# Designing a minibinder against a putative nickel-responsive regulator

The target is a putative nickel-responsive regulator from Thermoprotei.

Target sequence: MGKVKRISMTLPEEVLRELDDMMKVTGARNRSKIISNAILSYLSSYRWMLGKKMVSGSVTFIYDHERGEAVRRITHIQHEFIDVIKASIHIHLSERLCLEIISVAGSVERLKALLNELREIKAVIGVNFSLFPIEEY

Starting binder: MSEVERERREYLARMDALYGQAAASMEASHAELRRRRARAEASSGEALARVEREMRQYDRFWRIKQRSFHRHLRRYLRRYRRRLAQ

Modelled complex:
């Protein structure tokens, strides 16, 4: 706590307004503490990329299965990454949308490649992940 | 057992597990769609038509996924046979 550094930055006015509004709702009074916690949360989400060893966790994505060759391309990716994909769940969301949750374990490089391949598919609406270095456990 | 045979067994086991999980997910979705169809049938012809269209689209999705799984399996087995012949 006694080791702080002053910094200056610019943020969009709308972002700052939303932050201030949320502070009123939550009762928070320290803007710097909220920003610090947001940075720590972001860093925690991406810590797995800094390791040089194995990573495990889950990847969740939603796609329009009627658009283009989405189903074929996603099945191809599952084949190409069979070495890191350990399990999968397919959930029908609606007439056009499917949700997939896959459990994964592999190298940082293989998981980064998997995420990149999924993001390149136009029919994929979003990709979320929760990944952890397994050597720390 | 040889390294190539170990790789084959692991690949087939992982493919079987993924296919089985996909099939279970499909069955659960179909059961839910059948329940929605029954409710829609008691409601209106438009509601029923909407559910039946959704069921047909999901059946098509599953057929494409099945064909793609089998295509990749066949390709892998052809490559495996070539490795053994060397």

All structures here are computed, and each edit's effect is inferred from those predictions rather than measured.

## The target's helix and strands

The first mutant carries H72D, in the binder's helix 2, and is predicted to improve binding greatly. Like the histidine, the aspartate hydrogen bonds to target H76 and lies against H76 and H79. The unchanged contacts do not explain the gain, though a shorter polar side chain may fit better beside these rings. This mutant becomes the running best.

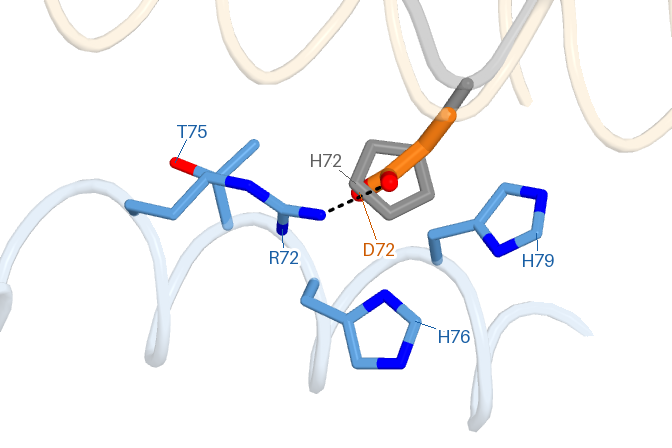
H72D near target R72, T75, H76 and H79, with the old side chain in gray, the new one in orange and target residues in blue. Here and below, any dashes link polar atoms that lie close in one sampled model; the text counts only contacts that most of the models share.

With S29N, in helix 1, predicted affinity increases. The serine only grazes target H90 and H92, whereas the asparagine hydrogen bonds to the backbone of both and rests against I91 and H92. An amide can both donate and accept hydrogen bonds, which probably suits this exposed strand backbone. The edit is kept.

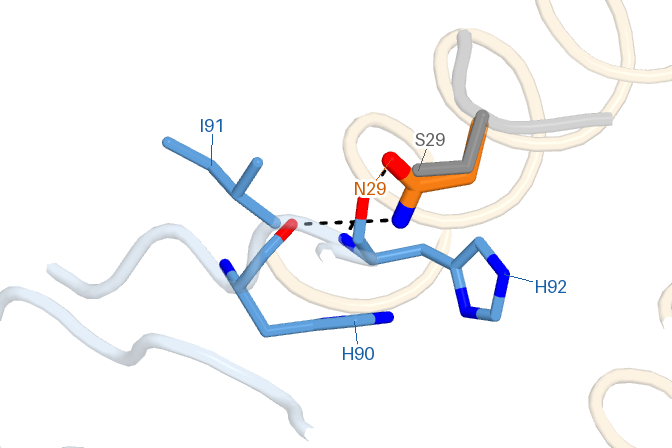
S29N beside target H90, I91 and H92.

K65R, in helix 2, is predicted to leave binding about the same. The lysine hydrogen bonds to target T75; the arginine instead reaches Y63 and Q78 and forms a salt bridge with E100. Either long, positive side chain seems able to find partners here. The running best retains K65.

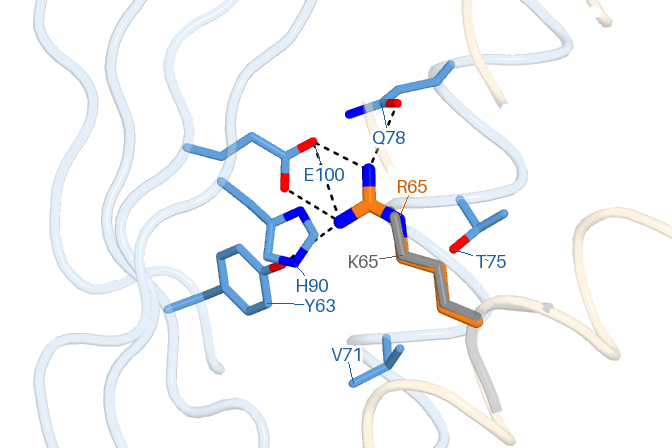
K65R among target Y63, V71, T75, Q78, H90 and E100.

The next mutant pairs A17I with Q21N in helix 1, and the predicted effect is positive. The isoleucine brushes target K86, where alanine had no lasting contact. The asparagine preserves the glutamine's packing on target A87 and its hydrogen bond to the S88 backbone. A shorter amide may hold that bond with less flexibility, but neither edit can be credited alone. Both join the running best.

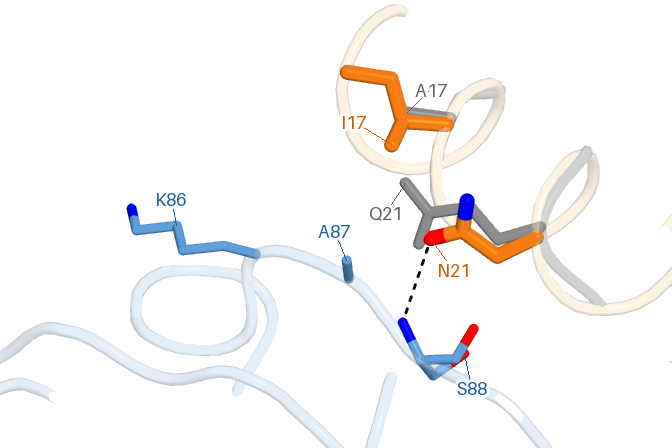
Q21N and A17I beside target K86, A87 and S88.

## Around target I82 and V71

Together, R14Q in helix 1 and F61S in helix 2 are predicted to be harmless. The glutamine keeps the arginine's contact with target I82, removes a positive charge near K86 and hydrogen bonds to the backbone of I85 and K86. The phenylalanine fills a pocket of target Y63, H65, V71, H90 and C98, while the serine touches only H65, through packing and hydrogen bonds. These polar contacts may offset the lost burial. Neither edit is adopted.

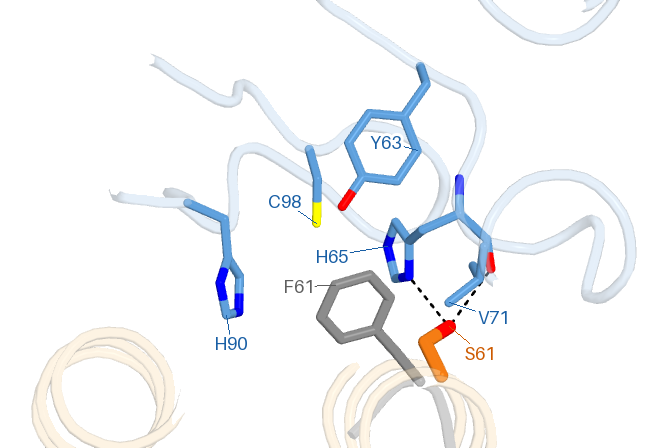
F61S with target Y63, H65, V71, H90 and C98.

R14Q alone makes no appreciable difference to predicted affinity. The glutamine again trades the like-charge pairing with target K86 for backbone hydrogen bonds, evidently without net benefit. This suggests that F61S is tolerated too, rather than masked by a gain at position 14. R14 stays.

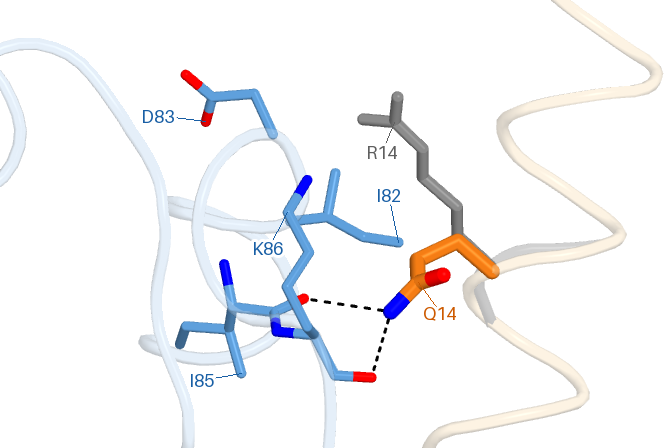
R14Q beside target I82, D83, I85 and K86.

Combining A22G in helix 1 with S68L in helix 2 is predicted to impair binding severely. The glycine gives up the alanine's faint contact with target H90. The leucine adds target V71 to the serine's contacts with R72 and T75, but loses its hydrogen bond to the R72 backbone. Leucine may crowd the two helices, and glycine tends to destabilize a helix, so either could be responsible. Both are dropped.

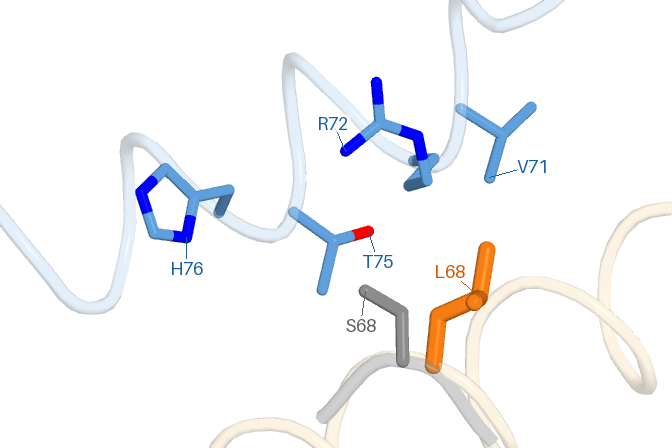
S68L against target V71, R72, T75 and H76.

For M15S, in helix 1, the predicted effect is neutral. The methionine rests on target I82, while the serine only skims I82 and H79. Other binder residues also cover I82, which may make this one dispensable. The running best is unchanged.

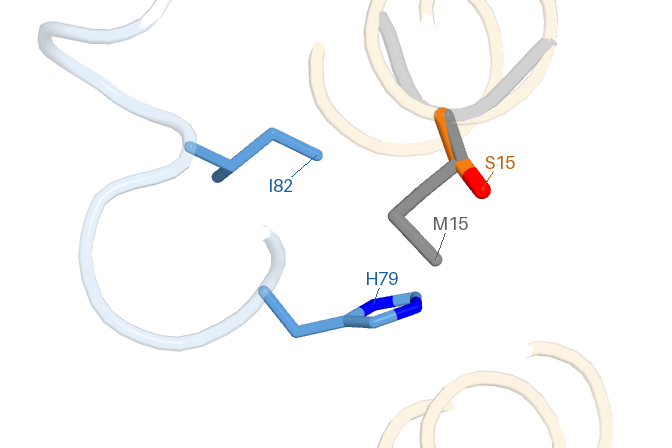
M15S near target H79 and I82.

## Target H90 and the flanks of the interface

Y58F with R71N, both in helix 2, is predicted to be harmful. Without the tyrosine's hydroxyl, the ring stays on target H92 but loses its hydrogen bond and packing with H90. Binder N29 and W62 also lose contacts with that histidine. Position 71 has no persistent target contact either way, so disturbance around H90 is a plausible cause, though R71N cannot be excluded. The mutant is set aside.

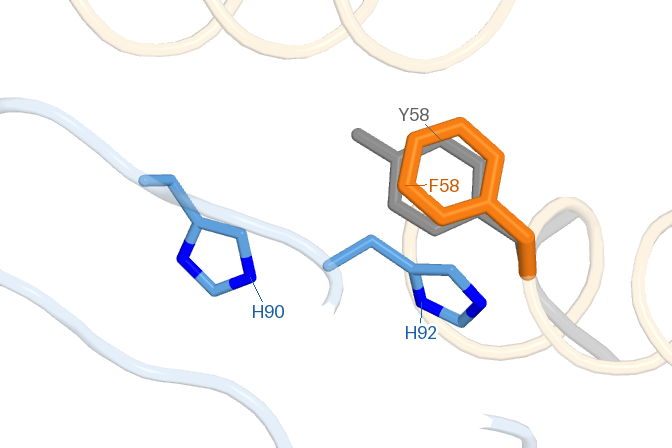
Y58F beside target H90 and H92.

Predicted affinity decreases sharply with N21E in helix 1 and I64S in helix 2. The mutant has no reliable modelled pose, so only the original contacts can be read. Binder N21 touches target A87 and bonds to the S88 backbone, and binder I64 sits against target G68, V71 and R72. Glutamate lacks the amide's hydrogen bond donor and serine offers little hydrophobic surface; either loss could matter. Neither edit is kept.

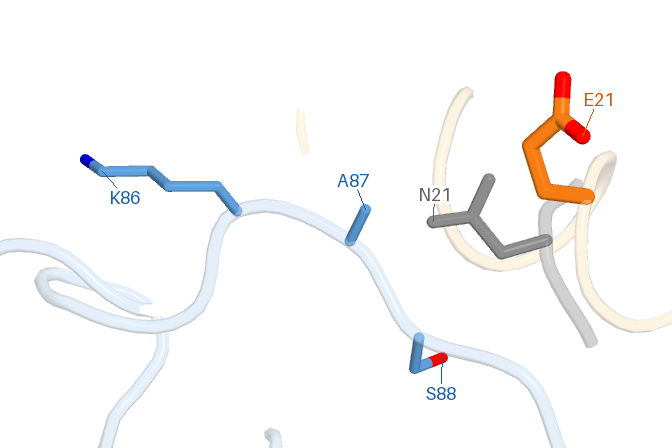
N21E, laid onto the earlier design's pose, near target K86, A87 and S88.

R14Q returns alongside D72N, and predicted affinity holds steady. The glutamine repeats its backbone bonds to target I85 and K86. The asparagine keeps the hydrogen bond to target H76 and the contact with H79, though it packs less against H76. Since R14Q is neutral alone, a negative charge at binder position 72 appears unnecessary. The running best stands.

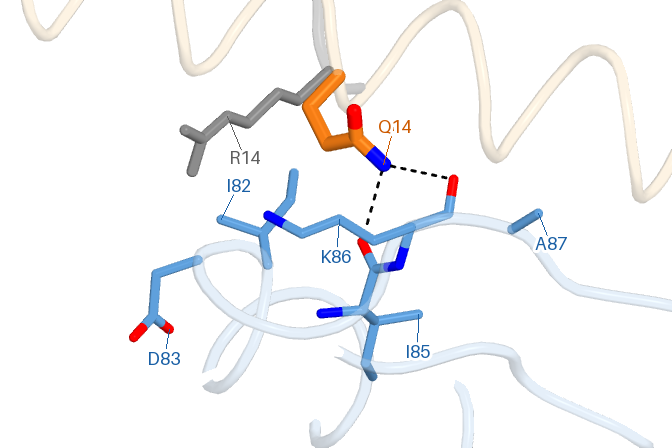
R14Q with target I82, D83, I85, K86 and A87.

At the same positions, R14Y with D72Q has a strongly negative predicted effect. The tyrosine still lies on target I82, and the glutamine reproduces the aspartate's contacts with H76 and H79. Nearby, however, binder S68 loses its bond to the target R72 backbone and binder Y11 its packing on H79. These losses also occur in neutral mutants, so they explain little. A preference for short side chains at position 72 would fit histidine, aspartate, asparagine and glutamine alike, but the tyrosine could also be at fault. Both edits are discarded.

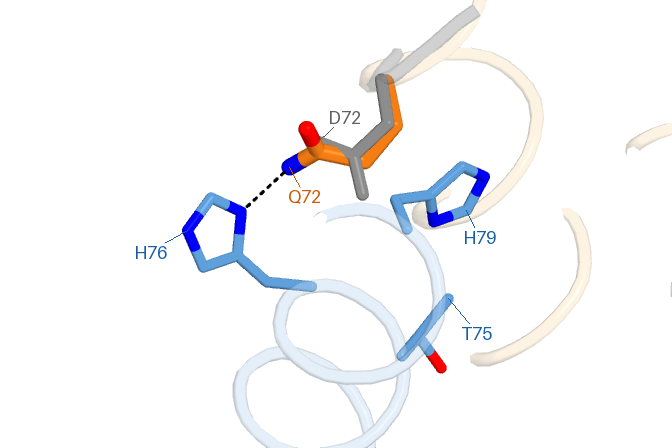
D72Q beside target T75, H76 and H79.

L18A and N29T, both in helix 1, are together predicted to impair binding. The leucine covers target I82, I85 and A87, whereas the alanine hardly reaches I82. The threonine still touches target H92 but makes none of the asparagine's hydrogen bonds to H90 and H92, perhaps because, like serine, it is too short. The pair is not carried forward.

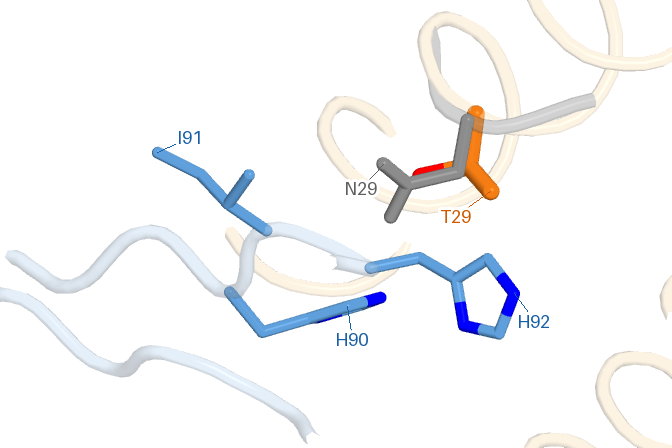
N29T beside target H90, I91 and H92.

## The periphery and the strand histidines

R8H, early in helix 1, is predicted to be harmless. Neither side chain makes lasting contact with the target, which probably explains the indifference. R8 remains.

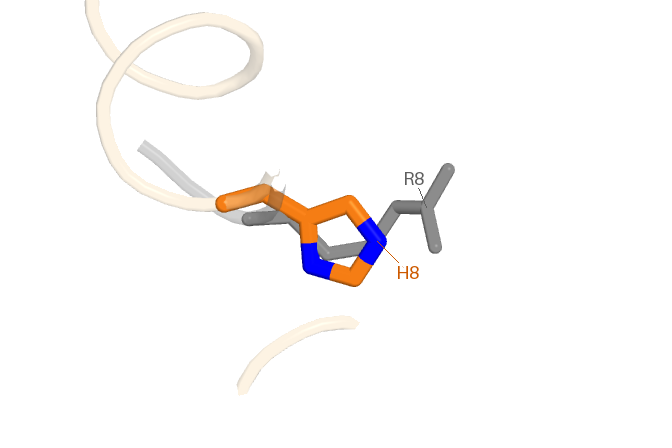
R8H, with no target residue close enough to be drawn.

The helix 2 pair E54T and S68D is predicted to be very harmful. The glutamate hydrogen bonds to target H92 and packs along H92, S94 and E95; the threonine reaches only E95. The aspartate stays against target R72 and T75 but, like leucine earlier, loses the serine's backbone hydrogen bond. Both mutants that replace S68 fare badly, which suggests a need for a small hydroxyl, although each carries a second edit. This pair is dropped.

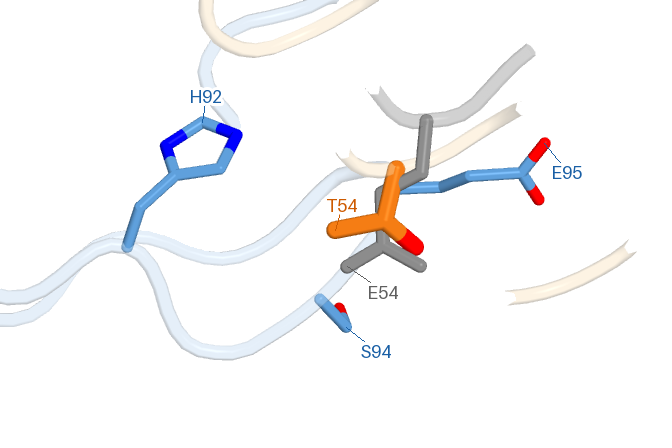
E54T near target H92, S94 and E95.

W62L, a single edit in helix 2, causes a large decrease in predicted affinity. The tryptophan rests on target H90, while the leucine has no stable contact. Binder N29 and Y58 lose hydrogen bonds to H90, and binder N21 loses its bond to the target S88 backbone. Some neutral mutants also lack the W62 contact, so the large ring may matter mainly by positioning its neighbours. W62 is retained.

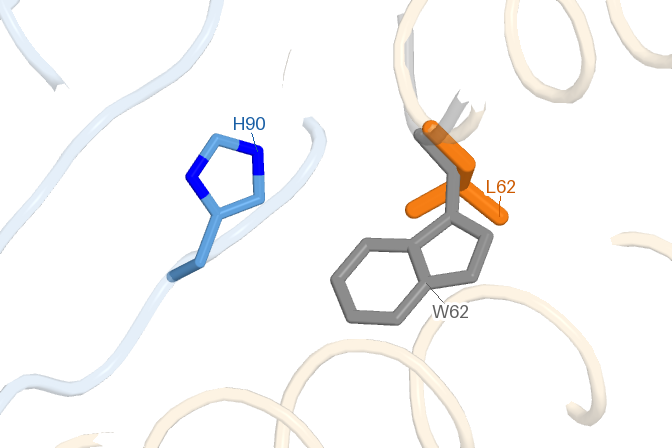
W62L beside target H90.

## The I82 patch and its neighbours

On its own, L18A is predicted to leave binding essentially unchanged, although the alanine again gives up most of the leucine's contact with target I82, I85 and A87. This points to N29T as the main cause of the earlier pair's decline, and supports the value of the amide at position 29. The running best keeps L18.

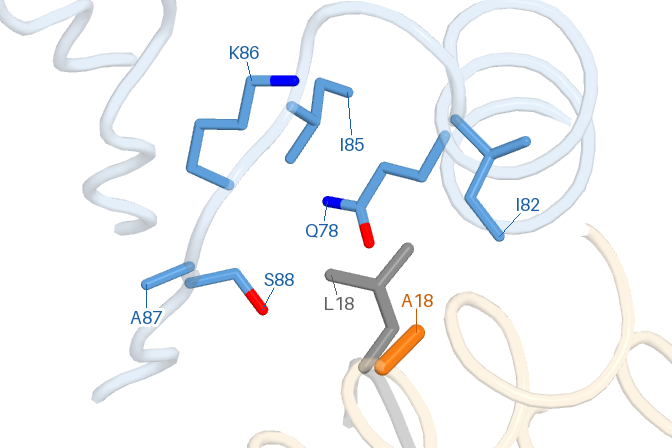
L18A among target Q78, I82, I85, K86, A87 and S88.

R14E with N21Q, both in helix 1, is predicted to impair binding greatly. No dependable pose emerges, so the fate of the old contacts with target I82, A87 and S88 is unknown. Glutamine at position 21 bonds to the S88 backbone in the starting design, which casts suspicion on R14E, perhaps through repulsion from target D83. Neither edit is isolated, however, and neither is kept.

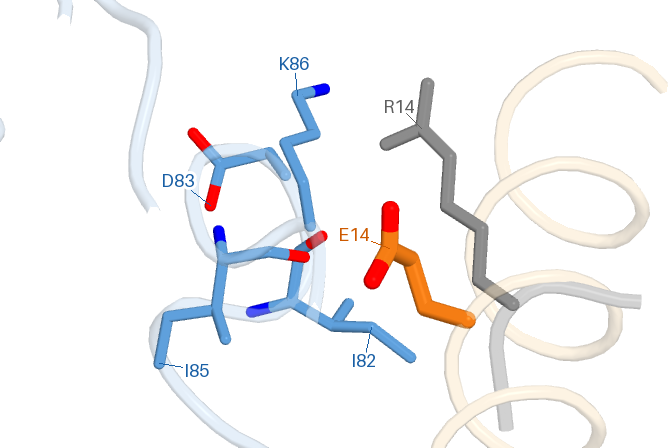
R14E, laid onto the earlier design's pose, near target I82, D83, I85 and K86.

Y11F in helix 1 with Y58A in helix 2 has a neutral predicted effect. The phenylalanine stays on target I82 but loses the tyrosine's contacts with H79. The alanine leaves target H90 and scarcely touches H92. Meanwhile binder M26 settles on H90, F61 on H92, and R60 forms a salt bridge with target E66, possibly compensating. Losing the Y58 hydroxyl is therefore not enough to explain the earlier Y58F and R71N result. The running best stays as it is.

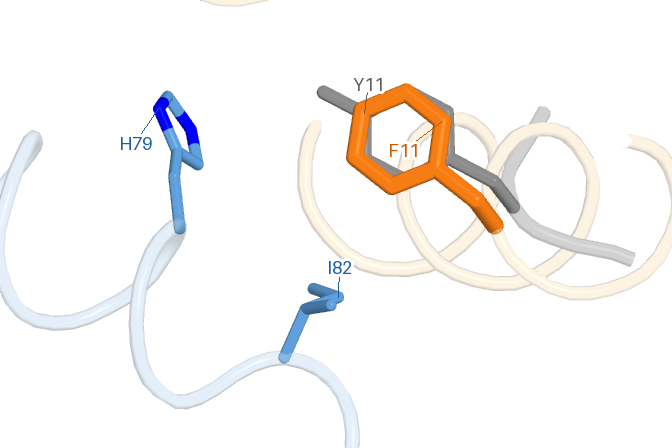
Y11F beside target H79 and I82.

## What the target wants from a binder

The best design overall carries H72D, S29N, A17I and Q21N. Its interface is confidently modelled, and its predicted binding is far better than the starting design's.

Final binder: MSEVERERREYLARMDILYGNAAASMEANHAELRRRRARAEASSGEALARVEREMRQYDRFWRIKQRSFHRDLRRYLRRYRRRLAQ

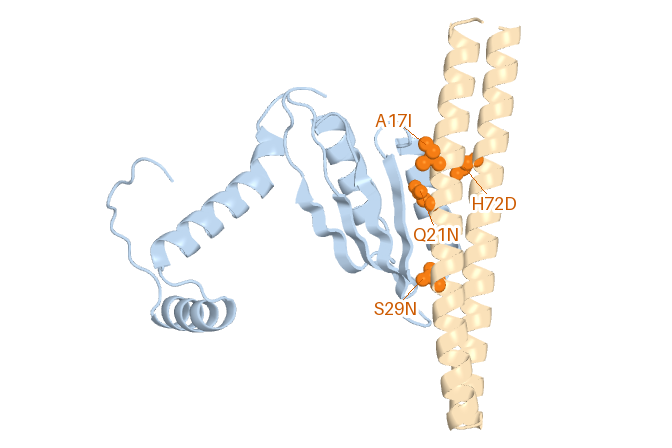
The whole final complex, with the target in pale blue, the binder in pale orange and the side chains that differ from the start as orange spheres.

The predictions favor short polar side chains at well-placed sites. Along helix 1, they favor asparagine at 29 to bond with the backbone of target H90 and H92, and asparagine at 21, together with I17, beside the target's K86 to S88 stretch. Along helix 2, they favor aspartate or asparagine at 72 against target H76 and H79, and the large ring of W62 near H90. Binder S68, I64 and E54 also seem worth preserving, though the evidence comes only from paired edits.

There is more freedom elsewhere. Binder positions 8, 15 and 18 tolerate the replacements tried, position 14 accepts arginine or glutamine, and position 65 accepts lysine or arginine. Even the rings at 11, 58 and 61 can change in some combinations, so extensive contact does not always mark an essential residue.

The predictions argue most clearly against leucine at 62 and threonine at 29. More tentatively, they disfavor larger residues at 68 or 72, serine at 64, glycine at 22, glutamate at 14 or 21, and tyrosine at 14.